# Design review: a minibinder for an Enterococcus minor capsid protein

Target, the minor capsid protein or possibly one domain of it: MAVINQELFQDFLNSLGLPMEVFLNIFPEEKDYTDNADDPQDVIAFSLKTTYSVRGLEHANMRCLIRALHPKDCIDCGTQLIKALNNKTNVMIGDTQIVLFKPVDLQPVALGVDNNNNHIYQVDIKVVASTN

Starting minibinder, 94 residues: MSFLENLTQFMDAVVVMADKGDASKSDIKEIAKNSKRWYKENGIEPDPDDVKPSKDPDVKDIKSVEDLIKYLSKYSKLSYDTVKKLIEEYMKAL

The two are predicted to dock like this:
């Protein structure tokens, strides 16, 4: 994403008061069975991919993956994320104005269970940023 | 940023999403409510008759709401009447 500073975007997402910490691009590594909980198990990972640019606006897809041991926690977190960003306007992330956030999904979408019995859910959110 | 400039950006984004079926009239009302808060915080008067030309070279010829309707309907799959209704719903909710 050339227009949006992704680390500042991560800070913005972590400012929303969601019940899970937000990580950029990939889930934090799960420690083996001898580790404590230095890295959280229940987490969000997001990525931004610009899909097209038009008339001074960059349209991007924010793909959020939600990992938690209990599917209710994924659904509750994803629902809070959707509610927090639905139709949100005029957010400044660094020097970039986000014109609009628009969730694509009305509710979190189940993707399955990983090898460590974590449930994985997806929330896609369209992000429109001004290039001006 | 002028009101017309901000309106152009929002309605461009909204029309693209409505064209894909991703934005409803209830979404327009919520977007307007959030924008009204932002206008107040940034000292922007949401007056459709206070038209100041955009200096953005991509949309500099948009000098009125009528220009905006024509512009967006030209570059979307939505009809003039549909774009007009979306803009009217947004402005009504401000």
């Amino acid at each position: 994403m050339a227009v949006i500073n992704q680390e500042l975007f991560q800070d913005f997402l972590n400012s929303l008061g969601l019940p899970m910490e937000v990580f950029l691009n990939i889930f934090p590594e799960e420690k083996d069975y001898t580790d404590n909980a230095d890295d959280p198990q229940d987490v969000i990972a997001f990525s931004l991919k610009t899909t097209y640019s038009v008339r001074g606006l960059e349209h991007a897809n924010m793909r959020c993956l939600i990992r938690a041991l209990h599917p209710k926690d994924c659904i509750d977190c994803g629902t809070q994320l959707i509610k927090a960003l639905n139709n949100k306007t005029n957010v400044m992330i660094g020097d970039t104005q986000i014109v609009l956030f628009k969730p694509v999904d009305l509710q979190p979408v189940a993707l399955g269970v990983d090898n460590n019995n974590n449930h994985i859910y997806q929330v896609d959110i369209k992000v429109v940023a001004s290039t001006n | 940023m002028s009101f017309l400039e901000n309106l152009t950006q929002f309605m461009d984004a909204v029309v693209v999403m409505a064209d894909k079926g991703d934005a409803s009239k209830s979404d327009i009302k919520e977007i307007a409510k959030n924008s009204k808060r932002w206008y107040k915080e940034n000292g922007i008067e949401p007056d459709p008759d206070d038209v100041k030309p955009s200096k953005d070279p991509d949309v500099k010829d948009i000098k009125s709401v009528e220009d905006l309707i024509k512009y967006l309907s030209k570059y979307s799959k939505l009809s003039y009447d549909t774009v007009k209704k979306l803009i009217e719903e947004y402005m009504k909710a401000l």

The binder's first helix lies across target strands bearing hydrophobic L57, V99, L100 and V128, along with Y52, H59, K102 and K126. Its second helix meets the target's N87, T89 and N90, while several binder side chains surround R55 in a target loop. All structures and outcomes here are computed predictions, and measured binding could differ.

## A13L

Binder A13, in helix 1, rests against target V128. The A13L mutant is likely to bind less avidly than the starting design. It cannot be placed reliably on the target, possibly because leucine needs more room than the strands allow.

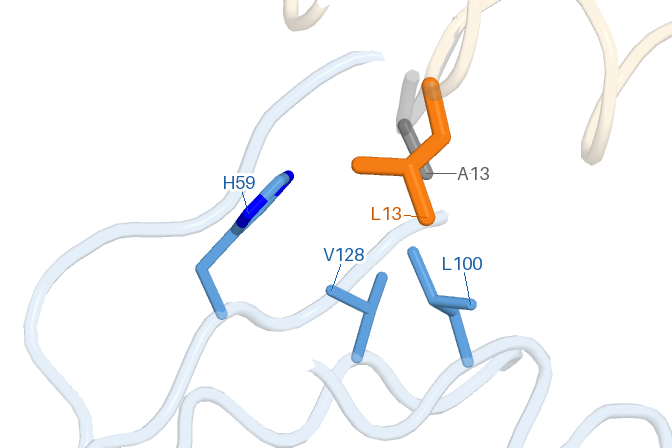
A13L near target H59, L100 and V128, with the old side chain gray, the new one orange and target residues blue. Here and below, any dashes link polar atoms that lie close in one sampled model; the description keeps to bonds found in a majority of the models.

## W38P

Binder W38, in helix 2, leans on target N90. With proline here, predicted affinity worsens. No dependable pose emerges; proline removes the large ring and probably disturbs the helix as well.

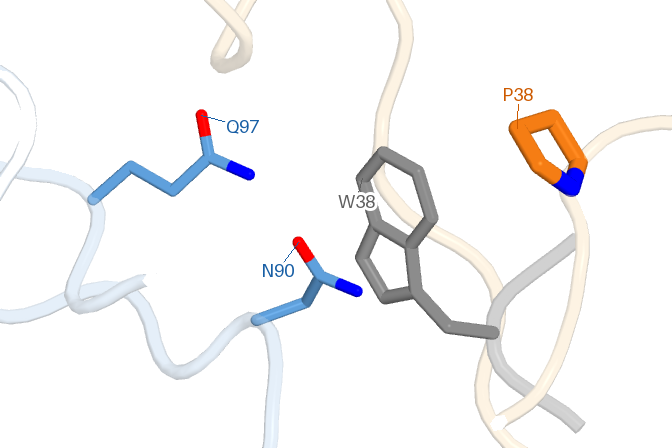
W38P laid onto the earlier design's pose, with target N90 and Q97.

## D58W

Binder D58 touches target R55 from a loop. D58W leaves the modelled strength of the interaction essentially alone. Tryptophan lies against the same arginine, suggesting that this contact does not require a negative charge. D58 stays.

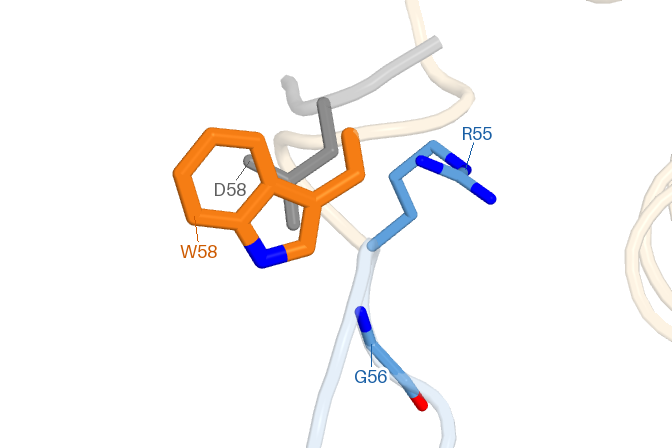
D58W beside target R55 and G56.

## N6L

Binder N6, in helix 1, grazes target N90 and Q97. As far as predicted binding goes, N6L is neutral. Leucine only brushes target Q97 and probably buries too little surface to matter, so N6 remains.

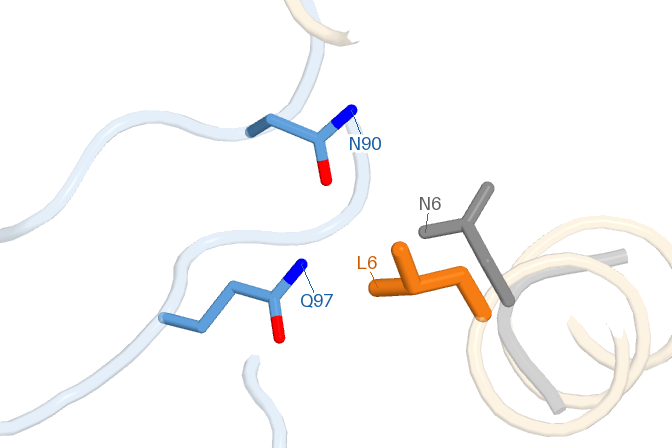
N6L with target N90 and Q97.

## Q9H

Binder Q9, in helix 1, contacts target V99 and hydrogen-bonds to target S130. The Q9H mutant is expected to bind less avidly than the starting design. Its placement is uncertain, but a rigid ring may be unable to reproduce glutamine's reach and hydrogen-bond geometry.

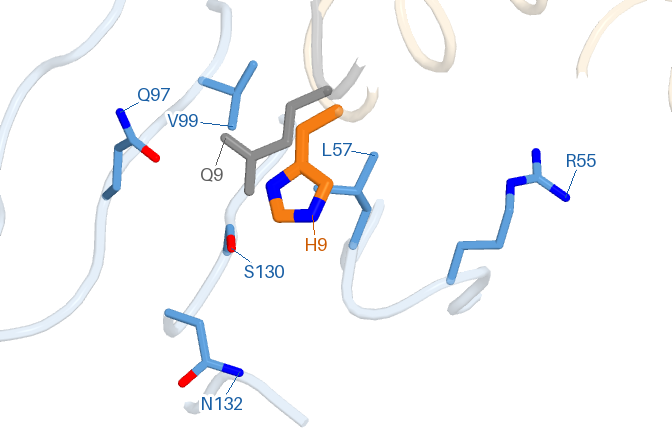
Q9H among target residues including Q97, V99 and S130.

## K92E

Binder K92, in helix 4, has no consistent contact with the target. After the charge reversal, predicted affinity is maintained. Glutamate also finds no steady partner. Elsewhere, binder N6 gains a hydrogen bond to target N90 and binder Q9 meets target L57, without evident benefit. The substitution is set aside.

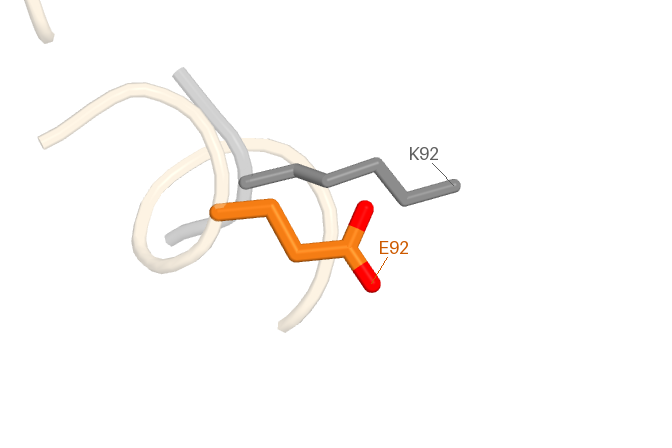
K92E, with no target residue close enough to draw.

## V16Q

Binder V16, in helix 1, sits against target Y52 and H59. V16Q strengthens the predicted interaction, and this mutant becomes the working design. Glutamine hydrogen-bonds to the target's H59 and V54 backbone while lying along target V54 and L57. Satisfying these polar groups apparently outweighs the packing lost elsewhere at target R55 and V128. New contacts from binder M17 to target V128 and binder D22 to target K126 may contribute.

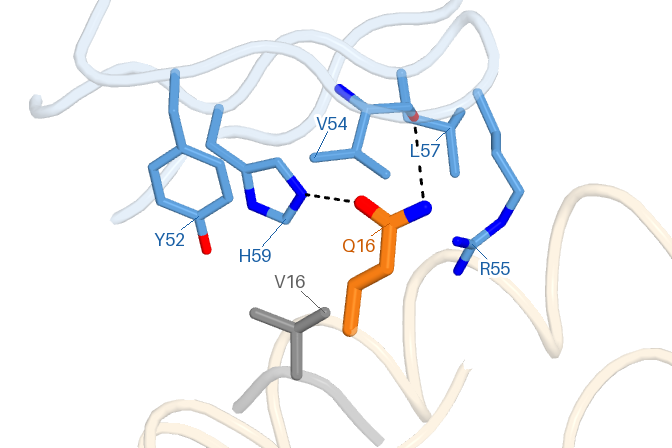
V16Q with target Y52, V54, L57 and H59.

## D22E

Binder D22, in a loop, forms a salt bridge with target K126. For modelled binding, D22E is beneficial, and it joins V16Q in the working design. Glutamate keeps the bridge and adds a hydrogen bond to target Y52, plausibly because its extra methylene extends the carboxylate's reach. Binder N6 and D56 also gain hydrogen bonds, to target N90 and N132 respectively.

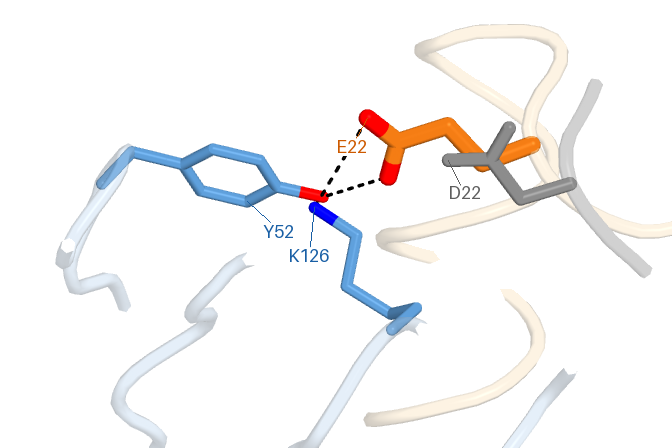
D22E beside target Y52 and K126.

## E30R

Binder E30, in helix 2, hydrogen-bonds to the target's loop residues N86 and N87. The E30R mutant is predicted to bind less avidly than the working design. Arginine loses both bonds and merely skims target N86. Its long, positive side chain may be poorly suited to the neighbourhood of target K102.

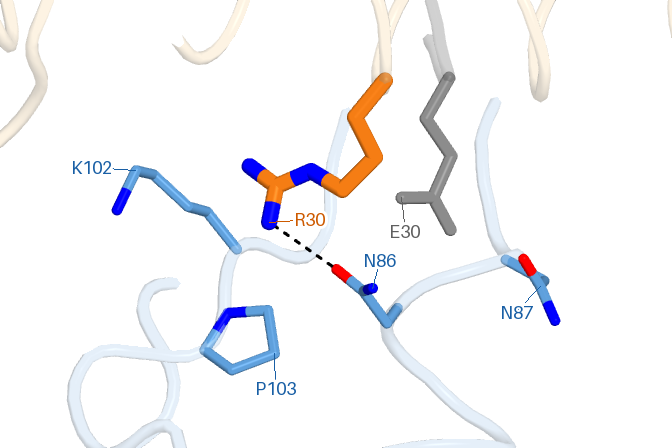
E30R near target N86, N87 and K102.

## Q16F

Binder Q16 hydrogen-bonds to the target's H59 and V54 backbone. With phenylalanine in its place, computed affinity falls sharply. The ring touches target Y52 and H59, as valine did, but makes neither hydrogen bond, and binder E22 loses its bond to target Y52. Together, the residues tried here suggest that polar pairing matters more than hydrophobic bulk.

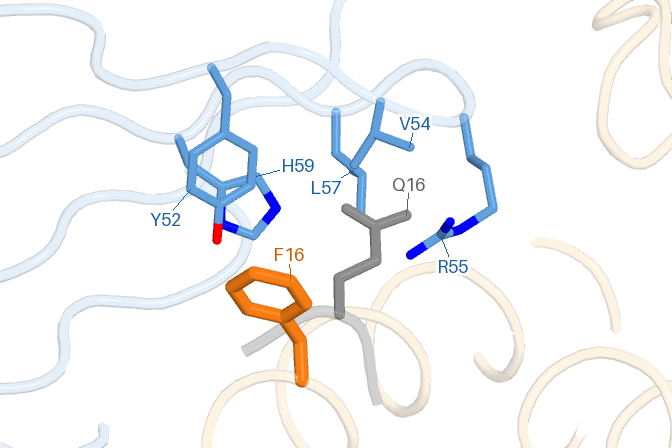
Q16F with target Y52, V54 and H59.

## S35R

Binder S35, in helix 2, lies at the edge of contact with target T89 and N90. S35R weakens the predicted interaction. Arginine does hydrogen-bond to target N90, but binder N6 loses its own bond to that residue, and binder E22 loses its bond to target Y52. Accommodating the large side chain may cost more than the new contact returns.

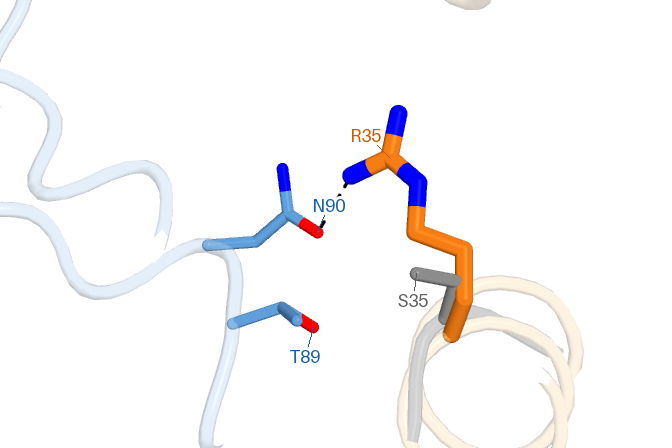
S35R beside target T89 and N90.

## I31L

Binder I31, in helix 2, nestles against target N87 and L100. In terms of expected binding, I31L is neutral and is not adopted. Leucine keeps only the contact with target N87. Binder A13 now meets target L100 and V128, while binder Q16 lets go of target V54, so gains and losses may roughly cancel.

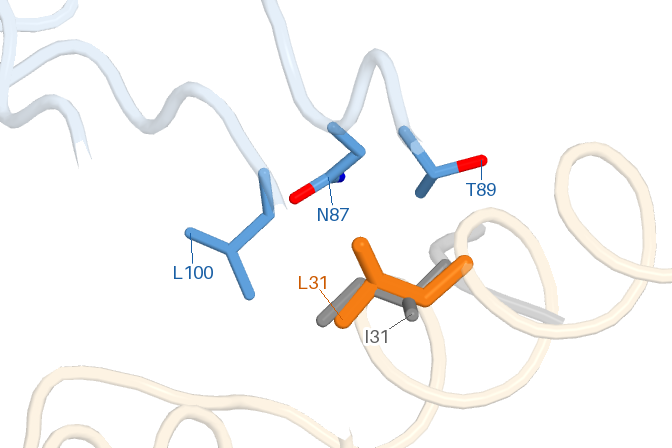
I31L with target N87, T89 and L100.

## Q9F

In the working design, binder Q9 hydrogen-bonds to target Q97 and S130 and rests on target V99. The Q9F mutant is predicted to bind far less avidly. Phenylalanine makes only glancing contact with target R55, L57 and N132, and hydrogen bonds from binder N6 and E22 disappear too. As with histidine, a ring seems a poor replacement for the flexible amide.

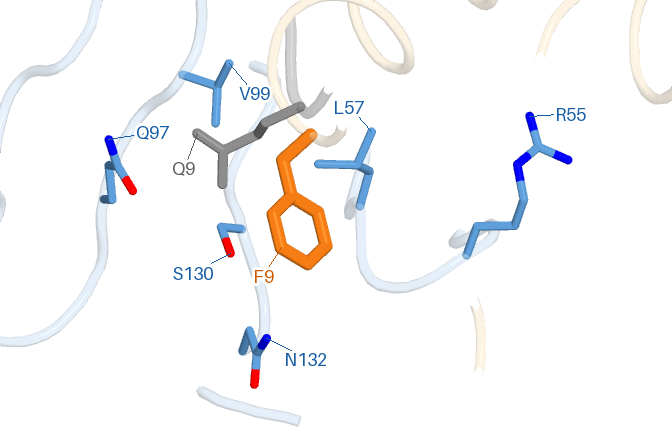
Q9F among target R55, L57, Q97, V99, S130 and N132.

## F10Q

Binder F10, in helix 1, covers target T89, N90 and V99. With glutamine here, predicted affinity improves greatly, and F10Q enters the working design. Glutamine still touches target T89 and adds hydrogen bonds to the target's N90 and V99 backbone. Binder S35 also gains hydrogen bonds to target T89 and N90, although binder E22 and D56 lose theirs to target Y52 and N132. The ring was probably covering polar groups that it could not satisfy.

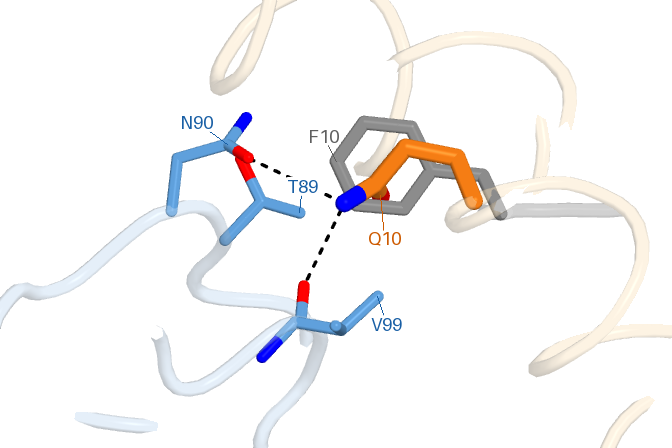
F10Q with target T89, N90 and V99.

## V59Y

Binder V59 sits in a loop without lasting target contact. V59Y leaves predicted binding much as it was. Tyrosine hydrogen-bonds to the backbone of target R55, but binder Y75 loses its packing against that residue, as does binder E22 against target K126. The exchange appears to bring no net gain, and V59 stays.

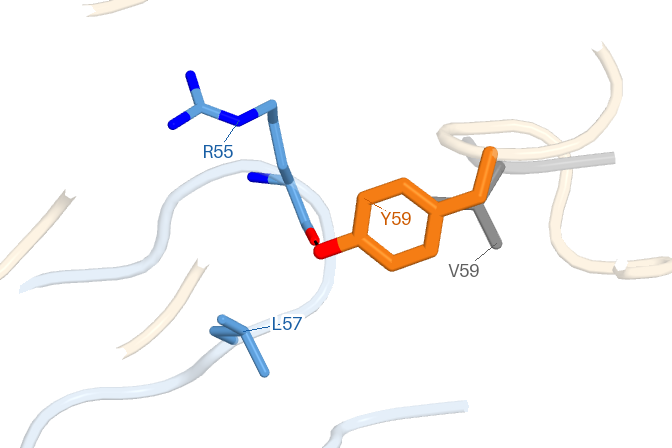
V59Y near target R55 and L57.

## A13R

Binder A13 now makes only light contact with target L57, V99 and V128. For predicted binding, A13R is strongly detrimental. The mutant has no trustworthy bound arrangement. Since leucine was also unfavorable, size is the likeliest shared cause, perhaps compounded here by a charge facing hydrophobic side chains.

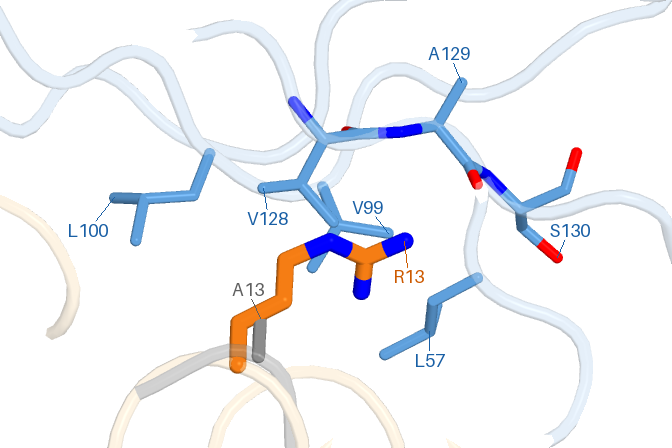
A13R laid onto the earlier design's pose, near target L57, V99 and V128.

## Y75D

Binder Y75, in helix 3, lies against target R55. The Y75D mutant is expected to bind about as well as the working design and is not carried forward. Aspartate scarcely reaches the arginine and forms no salt bridge, while binder D56 regains its hydrogen bond to target N132. The tyrosine contact seems dispensable.

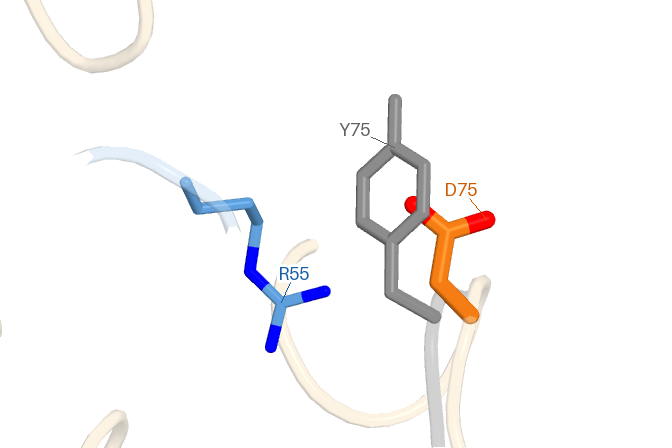
Y75D beside target R55.

## E30T

Binder E30 still hydrogen-bonds to target N86 and N87. With threonine, computed affinity holds steady, and the working design keeps E30. Threonine touches target N87 without either bond. This suggests that the penalty for E30R came from arginine's charge or bulk more than from the missing hydrogen bonds.

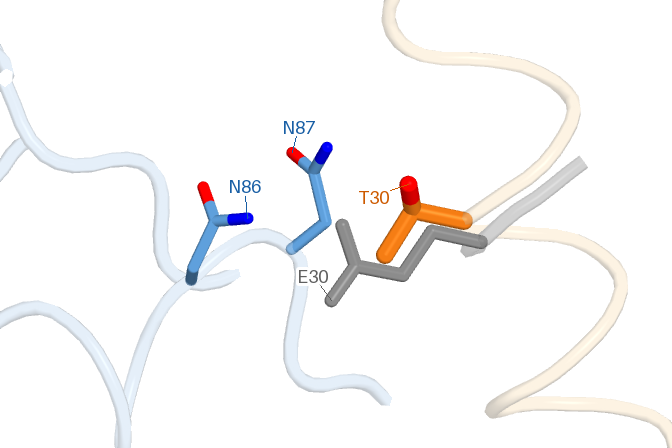
E30T with target N86 and N87.

## The resulting design

The best design of the series is V16Q/D22E/F10Q. It is predicted to bind far better than the starting design, and its interface is modelled with confidence.

Final sequence: MSFLENLTQQMDAVVQMADKGEASKSDIKEIAKNSKRWYKENGIEPDPDDVKPSKDPDVKDIKSVEDLIKYLSKYSKLSYDTVKKLIEEYMKAL

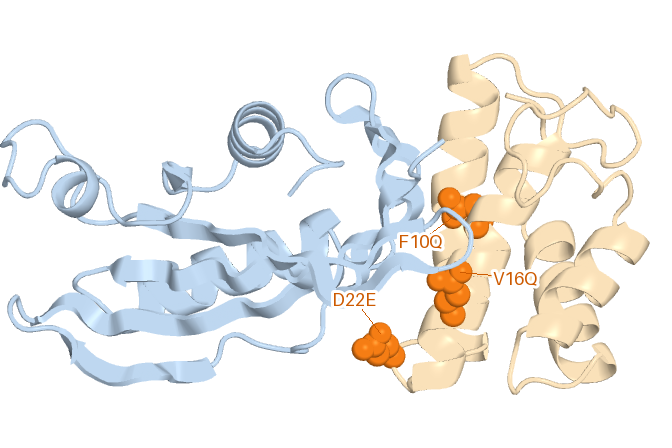
The final complex, with the target pale blue, the binder pale orange and the V16Q/D22E/F10Q side chains as orange spheres.

## What this target wants from a binder

The predictions favor a first helix with glutamines at positions 9, 10 and 16. Binder Q9 reaches target S130, Q10 pairs with the target's N90 and V99 backbone, and Q16 with the target's H59 and V54 backbone. Phenylalanine is far less favorable at all three, despite the hydrophobic residues nearby. Between them, binder position 13 is best kept small.

Beyond that helix, the models favor glutamate at binder position 22, opposite target K126. They also support keeping binder S35 and W38 near target N90, though each was compared with only one drastic alternative. The salt bridges from binder D12 to target R55 and binder D27 to target K102 appear in both the starting and final designs, but their contribution is untested.

Binder positions 6, 31, 58, 59, 75 and 92 tolerate the substitutions tried without predicted gain, and position 30 accepts threonine. In the binder, the predictions argue against rings at 9, phenylalanine at 10 or 16, bulk at 13, arginine at 30 or 35, and proline at 38.